A minibinder for the stage 0 sporulation protein A homolog of Clostridiaceae

A phenylalanine near the start of a helix marks this site on the Clostridiaceae stage 0 sporulation protein A homolog. Around it lie aliphatic side chains, charged groups and prolines. All structures and binding outcomes described here come from computer prediction, not from measurement.

Target: MSRNDVFIVNDSKFESIVLKDILIKSGMNAIISDEHMIMKDLRNIKPAMVIVNYIMKDMTGDKVIEAIKKRFPEIICILASSSDLSKNQFIGYRIDEIIKIPVEPNHIKKMVEKYTSTQKRLCMHCKMEIEETFYICPYCGEKLKNRA

Starting binder: MIKEAEEKFEEFEKKYKENNKIYRPIFKELRKAYKLLNSKDPKENEKVIKKLYRKLKRIIDDIDDEEEIEEITKFVAYYLYFLMELLKKKKKKK

Co-folded model of the target and the binder:
Amino acid sequence: MSRNDVFIVNDSKFESIVLKDILIKSGMNAIISDEHMIMKDLRNIKPAMVIVNYIMKDMTGDKVIEAIKKRFPEIICILASSSDLSKNQFIGYRIDEIIKIPVEPNHIKKMVEKYTSTQKRLCMHCKMEIEETFYICPYCGEKLKNRA
Amino acid sequence: MIKEAEEKFEEFEKKYKENNKIYRPIFKELRKAYKLLNSKDPKENEKVIKKLYRKLKRIIDDIDDEEEIEEITKFVAYYLYFLMELLKKKKKKK
């Protein structure tokens, strides 16, 4: 399990590489998958985040996220869309955030910082990243300087 | 920023001049978008970026060579970001 791993689920090579480039520049290990491969890939690698395109040739991203959340509820799932969507359209789904395509690099950087630095416990056993705001070591800061 | 982007565009275009069937449409669309991005209406400029993105997706997704797709897409991503920065600067001035 790696806190820096992000899967990209998109049926477009162009869109996948654009997002991968931004994610790498944001400090992530971006891995390109697709709507047919993602569940198989998740058996091998447990990422911190999966970014799923909404409209794909064979599936919609909300259904892919639903399947991911049923098996791996701890994985952050982001829906990407060229349309103006709101989470109200997906009530009952565990979509963590919706982002707009074409992707904007600063927005992606902020999104990555939001979800990979704080949400998961700080299962500090393995090189988990910690929000820098506190007395927690970014690497194995362990639980806190004390027991705070 | 504009001068650097023009220099990178010209360098990249020269590199791929010989493969004009695939790459010429890409460079043509990038130039077209740059020229059209001077609208006074912010919504028209957003439409230019969305249309460019959609056209590039269609063209680039048809390329067979994965190394070429990665290289051209990285340049196109740079240029798309440059265009988006131009739009941000225009909004701030207004």

The 94-residue binder sets its third and fourth helices against that phenylalanine, target F14. Each round mutates the best binder so far, called the parent.

1. The mutations, all in helix 4, are E to K at position 67, I to V at 69 and T to S at 73. E67 has no steady partner, I69 touches target K13, and T73 meets target F14, I17 and V18. Per the model, affinity probably changes little, and the parent stays. V69 keeps its contact and S73 retains just I17, suggesting that this edge tolerates smaller side chains.

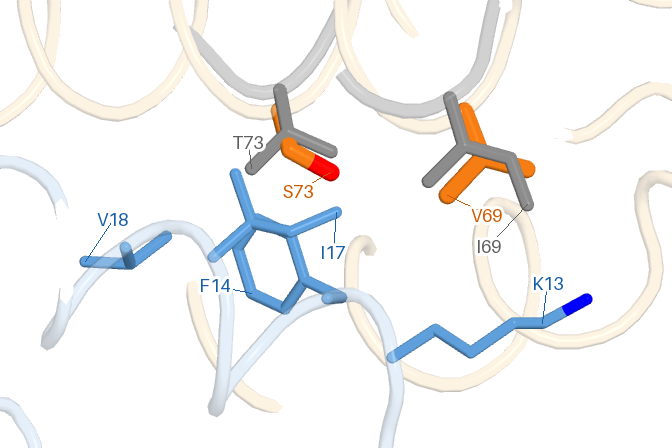
T to S at 73 and I to V at 69, old side chains gray and new orange, with target K13, F14, I17 and V18 in blue. In every panel, a dashed line is a polar contact in that particular model; the text goes by what most predictions agree on, which may be fewer bonds.

2. Helix 3 takes I to R at position 49, L to I at 56 and D to P at 61. I49 grazes target P102, L56 touches target F14, and D61 hydrogen-bonds to target S12 and the backbone of K13 and F14. The mutant is predicted to bind far less avidly and is dropped. No reliable pose emerges. Proline cannot reproduce aspartate's bonds, one possible cause.

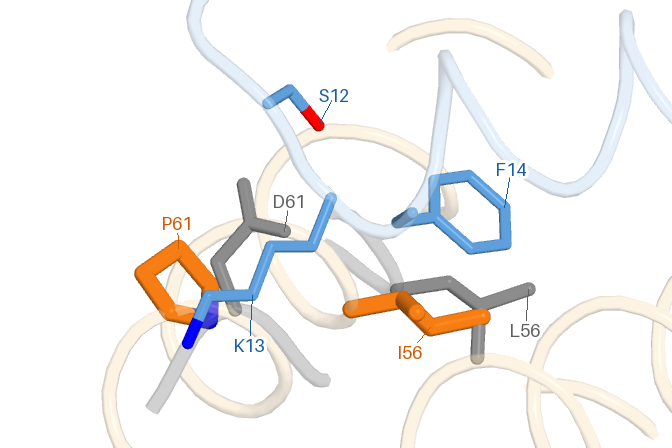
D to P at 61 and L to I at 56, overlaid on the parent's pose beside target S12, K13 and F14.

3. L to K at position 56 and D to E at 61 alter the same contacts with target S12, K13 and F14. In the prediction, the pair seems to hurt binding badly, and the parent stands. The binder's placement is uncertain. Charge beside the ring, or an overlong acid, may be responsible.

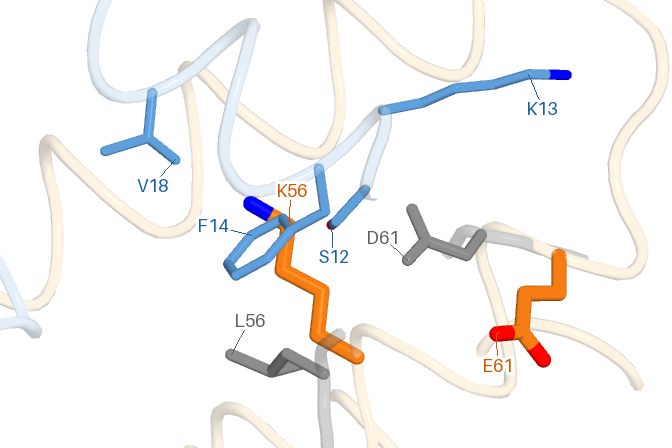
D to E at 61 and L to K at 56, overlaid on the parent's pose near target S12, K13 and F14.

4. Helix 3 receives Y to K at position 53 and K to R at 57. Y53 lies against target F14, E15, I101 and P102, while K57 touches target S12 and F14 and salt-bridges E15. Modelled affinity falls sharply, so neither is kept. No convincing complex forms, perhaps because lysine cannot replace a flat ring.

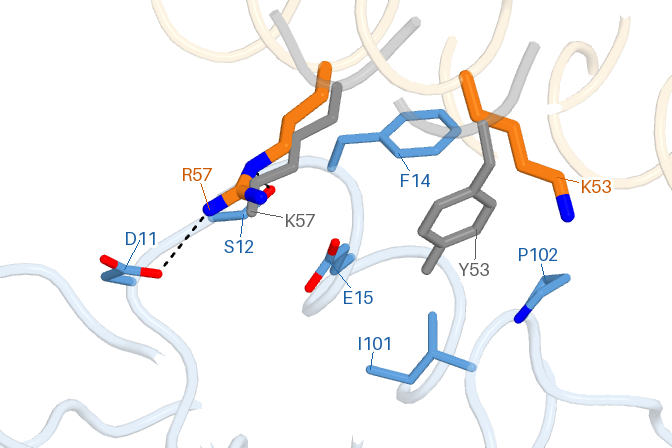
Y to K at 53 and K to R at 57, with target S12, F14, E15, I101 and P102.

5. Y to E at position 53 replaces that ring again, alongside L to F at 80, a helix 4 residue that grazes target F14. This mutant is expected to bind much less avidly and is set aside. Its pose is unresolved. An acid near target E15 may be repelled, and phenylalanine may crowd F14.

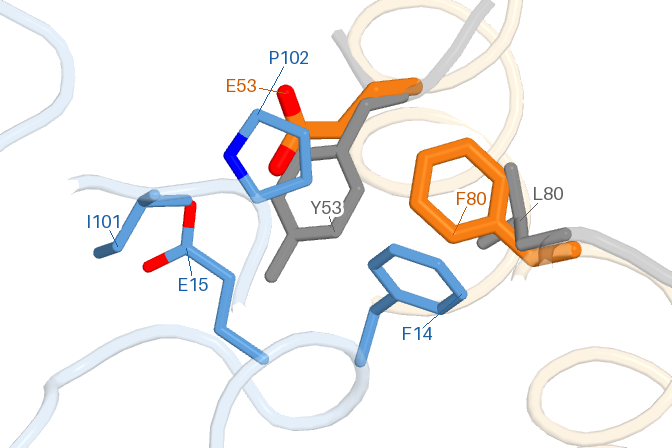
Y to E at 53 and L to F at 80, with target F14, E15, I101 and P102.

6. Helix 4 takes I to L at position 69, A to P at 77 and K to E at 88. The old residues touch target K13, touch V18 and salt-bridge E104, respectively. The combination seems to hurt predicted binding, and the parent remains. L69 keeps its partner, P77 meets target D21, and E88 hydrogen-bonds to target N106. Despite new bonds to target K13, helix strain and lost salt bridges to target E104 and E15 plausibly dominate.

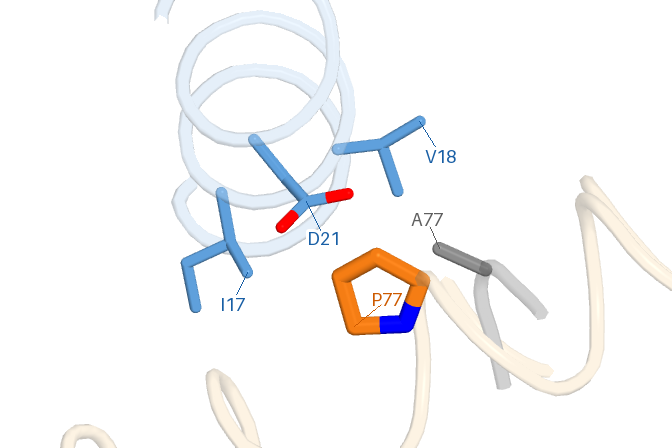
A to P at 77, with target I17, V18 and D21.

7. The mutations are K to S at position 50, Y to F at 53 and L to R at 80. K50, in helix 3, hydrogen-bonds to the backbone of target S82, and the others adjoin target F14. Per the model, affinity probably drops steeply, and the set is discarded. No dependable pose explains this, though arginine beside F14 and the missing hydroxyl are both suspects.

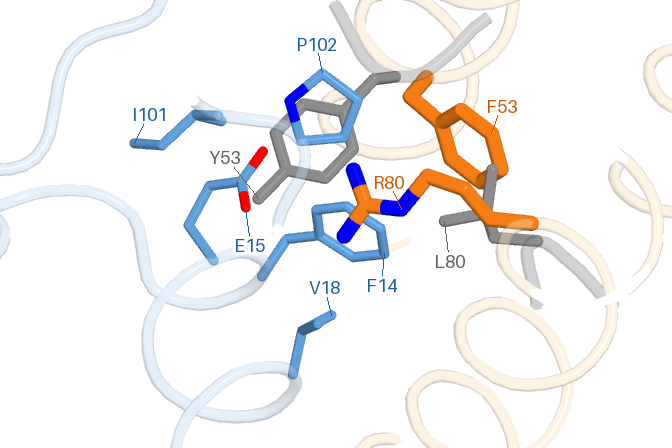
Y to F at 53 and L to R at 80, with target F14, E15, V18, I101 and P102.

8. I to M at position 49 and D to N at 61 change a glancing contact with target P102 and the bonds around target S12. The mutant is predicted to bind far less avidly than the parent, which stays. M49 has no steady partner. N61 keeps the backbone bonds, but both it and binder K57 lose S12. Aspartate's charge may matter here, since helix amino termini favor anions.

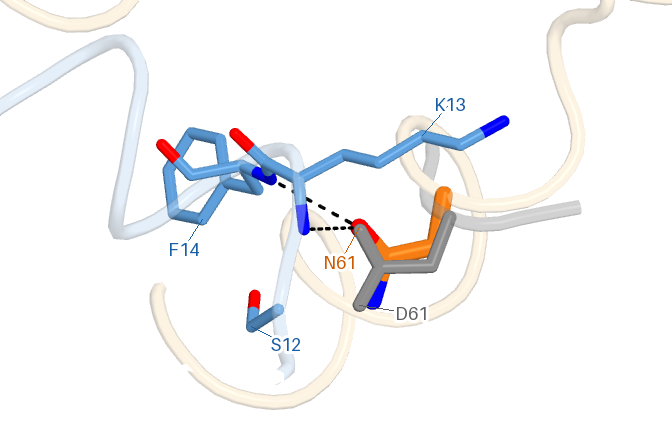
D to N at 61, with target S12, K13 and F14.

9. K to G at position 17 accompanies T to S at 73 and A to G at 77. Binder K17, in helix 1, has no steady target contact, T73 touches target F14, I17 and V18, and A77 touches V18. The set seems to help predicted binding and becomes the parent. S73 keeps F14 and I17, while G77 skims F14 and V18. Binder K74 gains a salt bridge to target D21 and Y53 a hydrogen bond to target E15, though L56 leaves F14. Smaller residues may let helix 4 settle better.

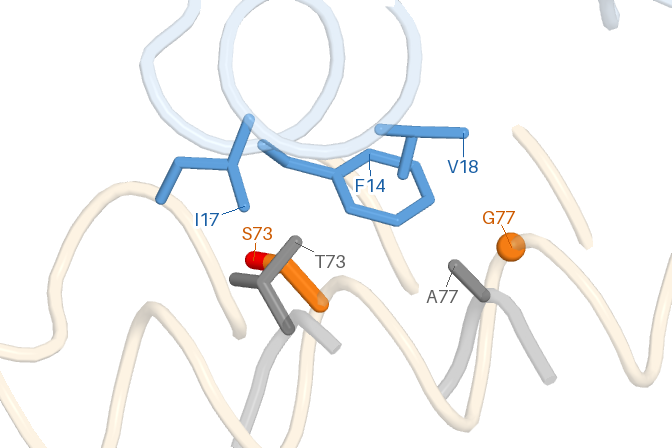
T to S at 73 and A to G at 77, with target F14, I17 and V18.

10. Helix 4 receives E to S at position 70, K to P at 74 and Y to L at 81. E70 grazes target I17, K74 pairs with target D21, and Y81 touches target E104 and P105 and hydrogen-bonds to N106. Modelled affinity is about unchanged, so the parent stays. S70 still grazes I17, P74 rests on I17 and D21, and L81 keeps P105. The lost polar bonds appear dispensable.

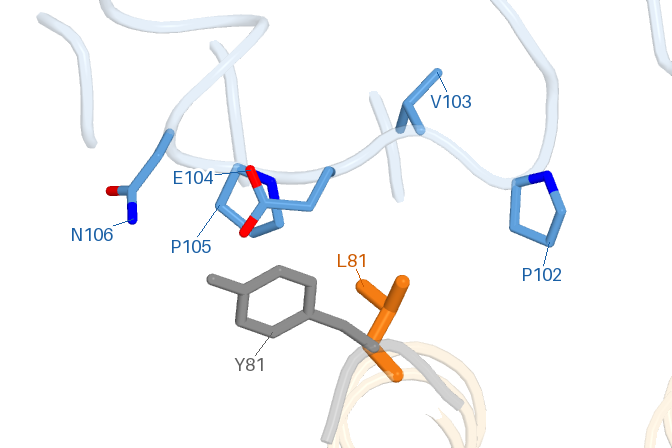
Y to L at 81, with target E104, P105 and N106.

11. The mutations are S to D at position 73, V to L at 76 and L to I at 80. All three old residues adjoin target F14, and S73 also touches I17. The mutant is expected to bind much less avidly and is dropped. The pose shifts: D73 keeps only I17, L76 stays on F14, I80 meets target V18, and binder K57 loses its salt bridge. Added charge and bulk probably suit this nonpolar patch poorly.

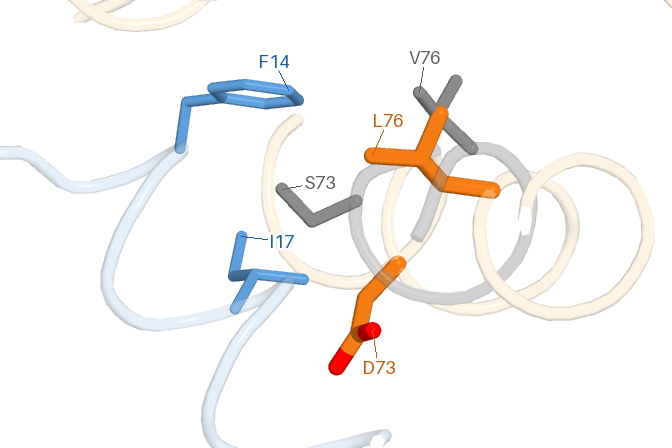
S to D at 73 and V to L at 76 beside target F14 and I17, with the parent overlaid on the new pose.

12. D to H at position 61 and S to Y at 73 replace the acid bonded to target S12 and the serine against target F14 and I17. Predicted binding seems to suffer greatly, and the parent stands. The model cannot place the binder with confidence. Lost hydrogen bonds and crowding are both plausible causes.

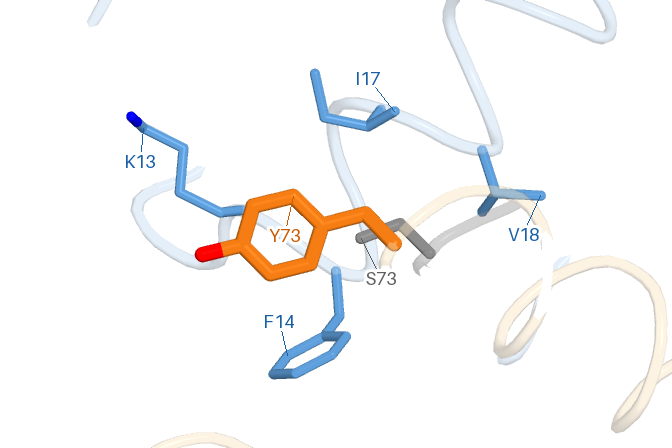
S to Y at 73, with target K13, F14, I17 and V18.

13. Y to H at position 53 accompanies Y to T at 81. The first tyrosine contacts target F14, E15, I101 and P102, the second target E104, P105 and N106. Per the model, the pair probably boosts affinity, and it becomes the parent. H53 keeps the same neighbors without the hydrogen bond to E15, T81 touches P105, and binder K57 regains target S12. Polar bonds to target D21 disappear, so the contacts do not readily explain the gain.

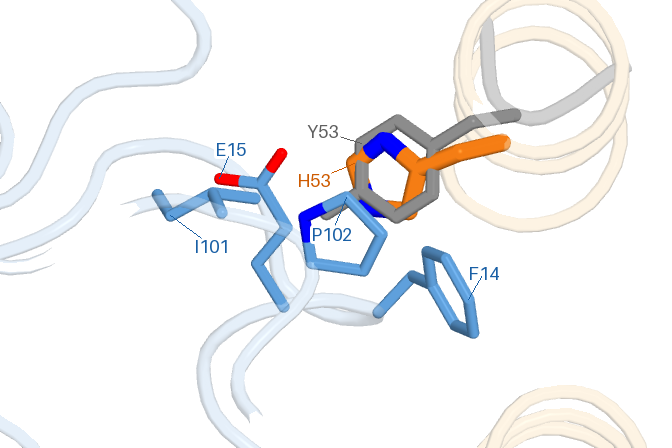
Y to H at 53, with target F14, E15, I101 and P102.

14. I to V at position 60 shortens a helix 3 contact with target F14, and K to A at 92 alters a loop residue without a steady partner. The mutant is predicted to bind much as the parent does and is not adopted. V60 still reaches F14, so the extra carbon seems unnecessary.

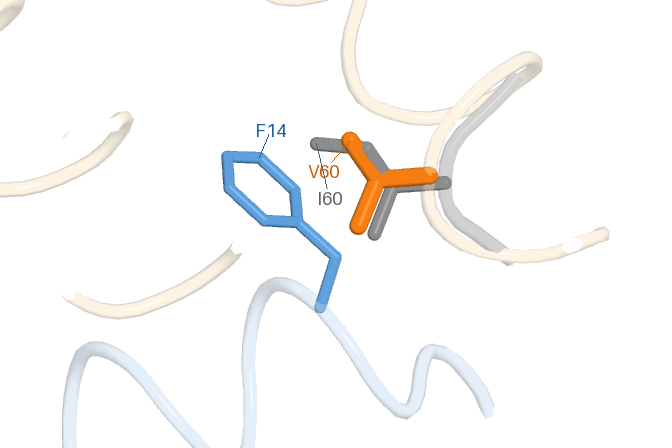
I to V at 60, with target F14.

15. H to Y at position 53 and S to T at 73 restore starting residues. H53 touches target F14, E15, I101 and P102, and S73 touches target F14 and I17. The reversal seems to hurt modelled binding, and the parent stays. Both positions keep their neighbors, and Y53 regains its bond to E15. Binder K57 loses target S12 and I69 loses I17, hinting that the larger pair fits less well.

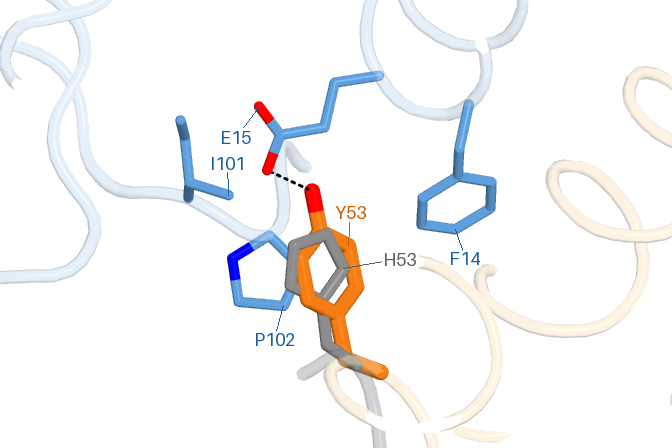
H to Y at 53, with target F14, E15, I101 and P102.

16. The mutations are K to V at position 50 and K to E at 57. K50 now grazes target S82, while K57 touches target S12 and F14 and salt-bridges E15. Per the model, affinity probably falls, and neither is kept. V50 has no steady contact. E57 hydrogen-bonds to S12 but sits near E15, likely turning attraction into repulsion.

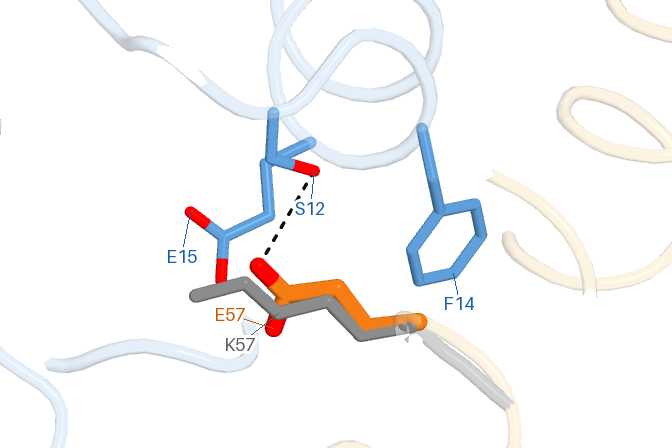
K to E at 57, with target S12, F14 and E15.

17. E to D at position 6, L to I at 56 and E to K at 68 change residues in helices 1, 3 and 4 that lack steady target contacts. The mutant is expected to bind less avidly, and the parent remains. I56 reaches target F14, while binder I69 and K74 lose target I17 and D21. The branched side chain may nudge the interface, but the cause is unclear.

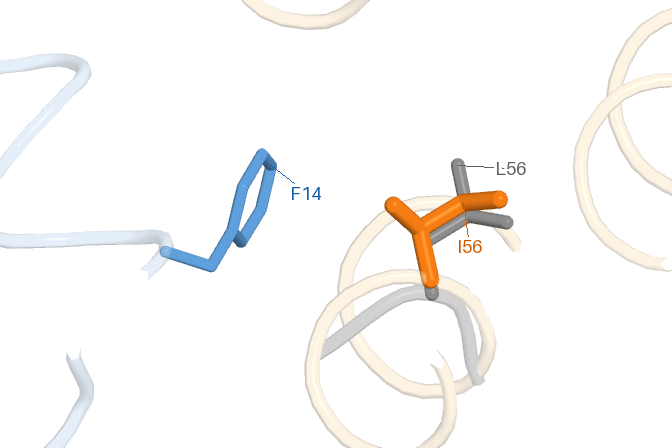
L to I at 56, with target F14.

The best design by prediction comes from round 13 and differs from the start by G17, H53, S73, G77 and T81.

Final binder: MIKEAEEKFEEFEKKYGENNKIYRPIFKELRKAYKLLNSKDPKENEKVIKKLHRKLKRIIDDIDDEEEIEEISKFVGYYLTFLMELLKKKKKKK

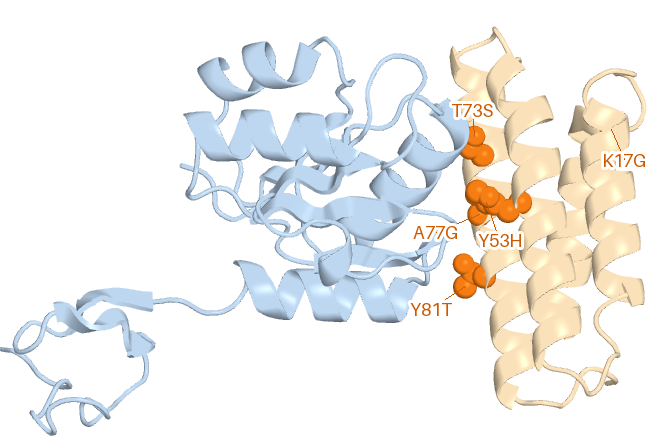
The final complex, with the target pale blue, the binder pale orange and side chains that differ from the start as orange spheres.

The predictions favor a close collar around target F14, formed by binder H53, K57, I60, S73 and V76. They prefer aspartate at 61, bonded to target S12 and the adjoining backbone, and lysines at 57 and 88 opposite target E15 and E104. The favored combination has a compact ring at 53 against target I101 and P102, small residues at 73 and 77, and threonine at 81 on target P105. Valine appears acceptable at 60 and 69.

Because every round combines mutations, these preferences are inferences. The predictions disfavor designs that replace D61, put lysine or glutamate at 53, reverse the charge at 57 or 88, place proline at 77, or bring new charge or much bulk to 56, 73 or 80.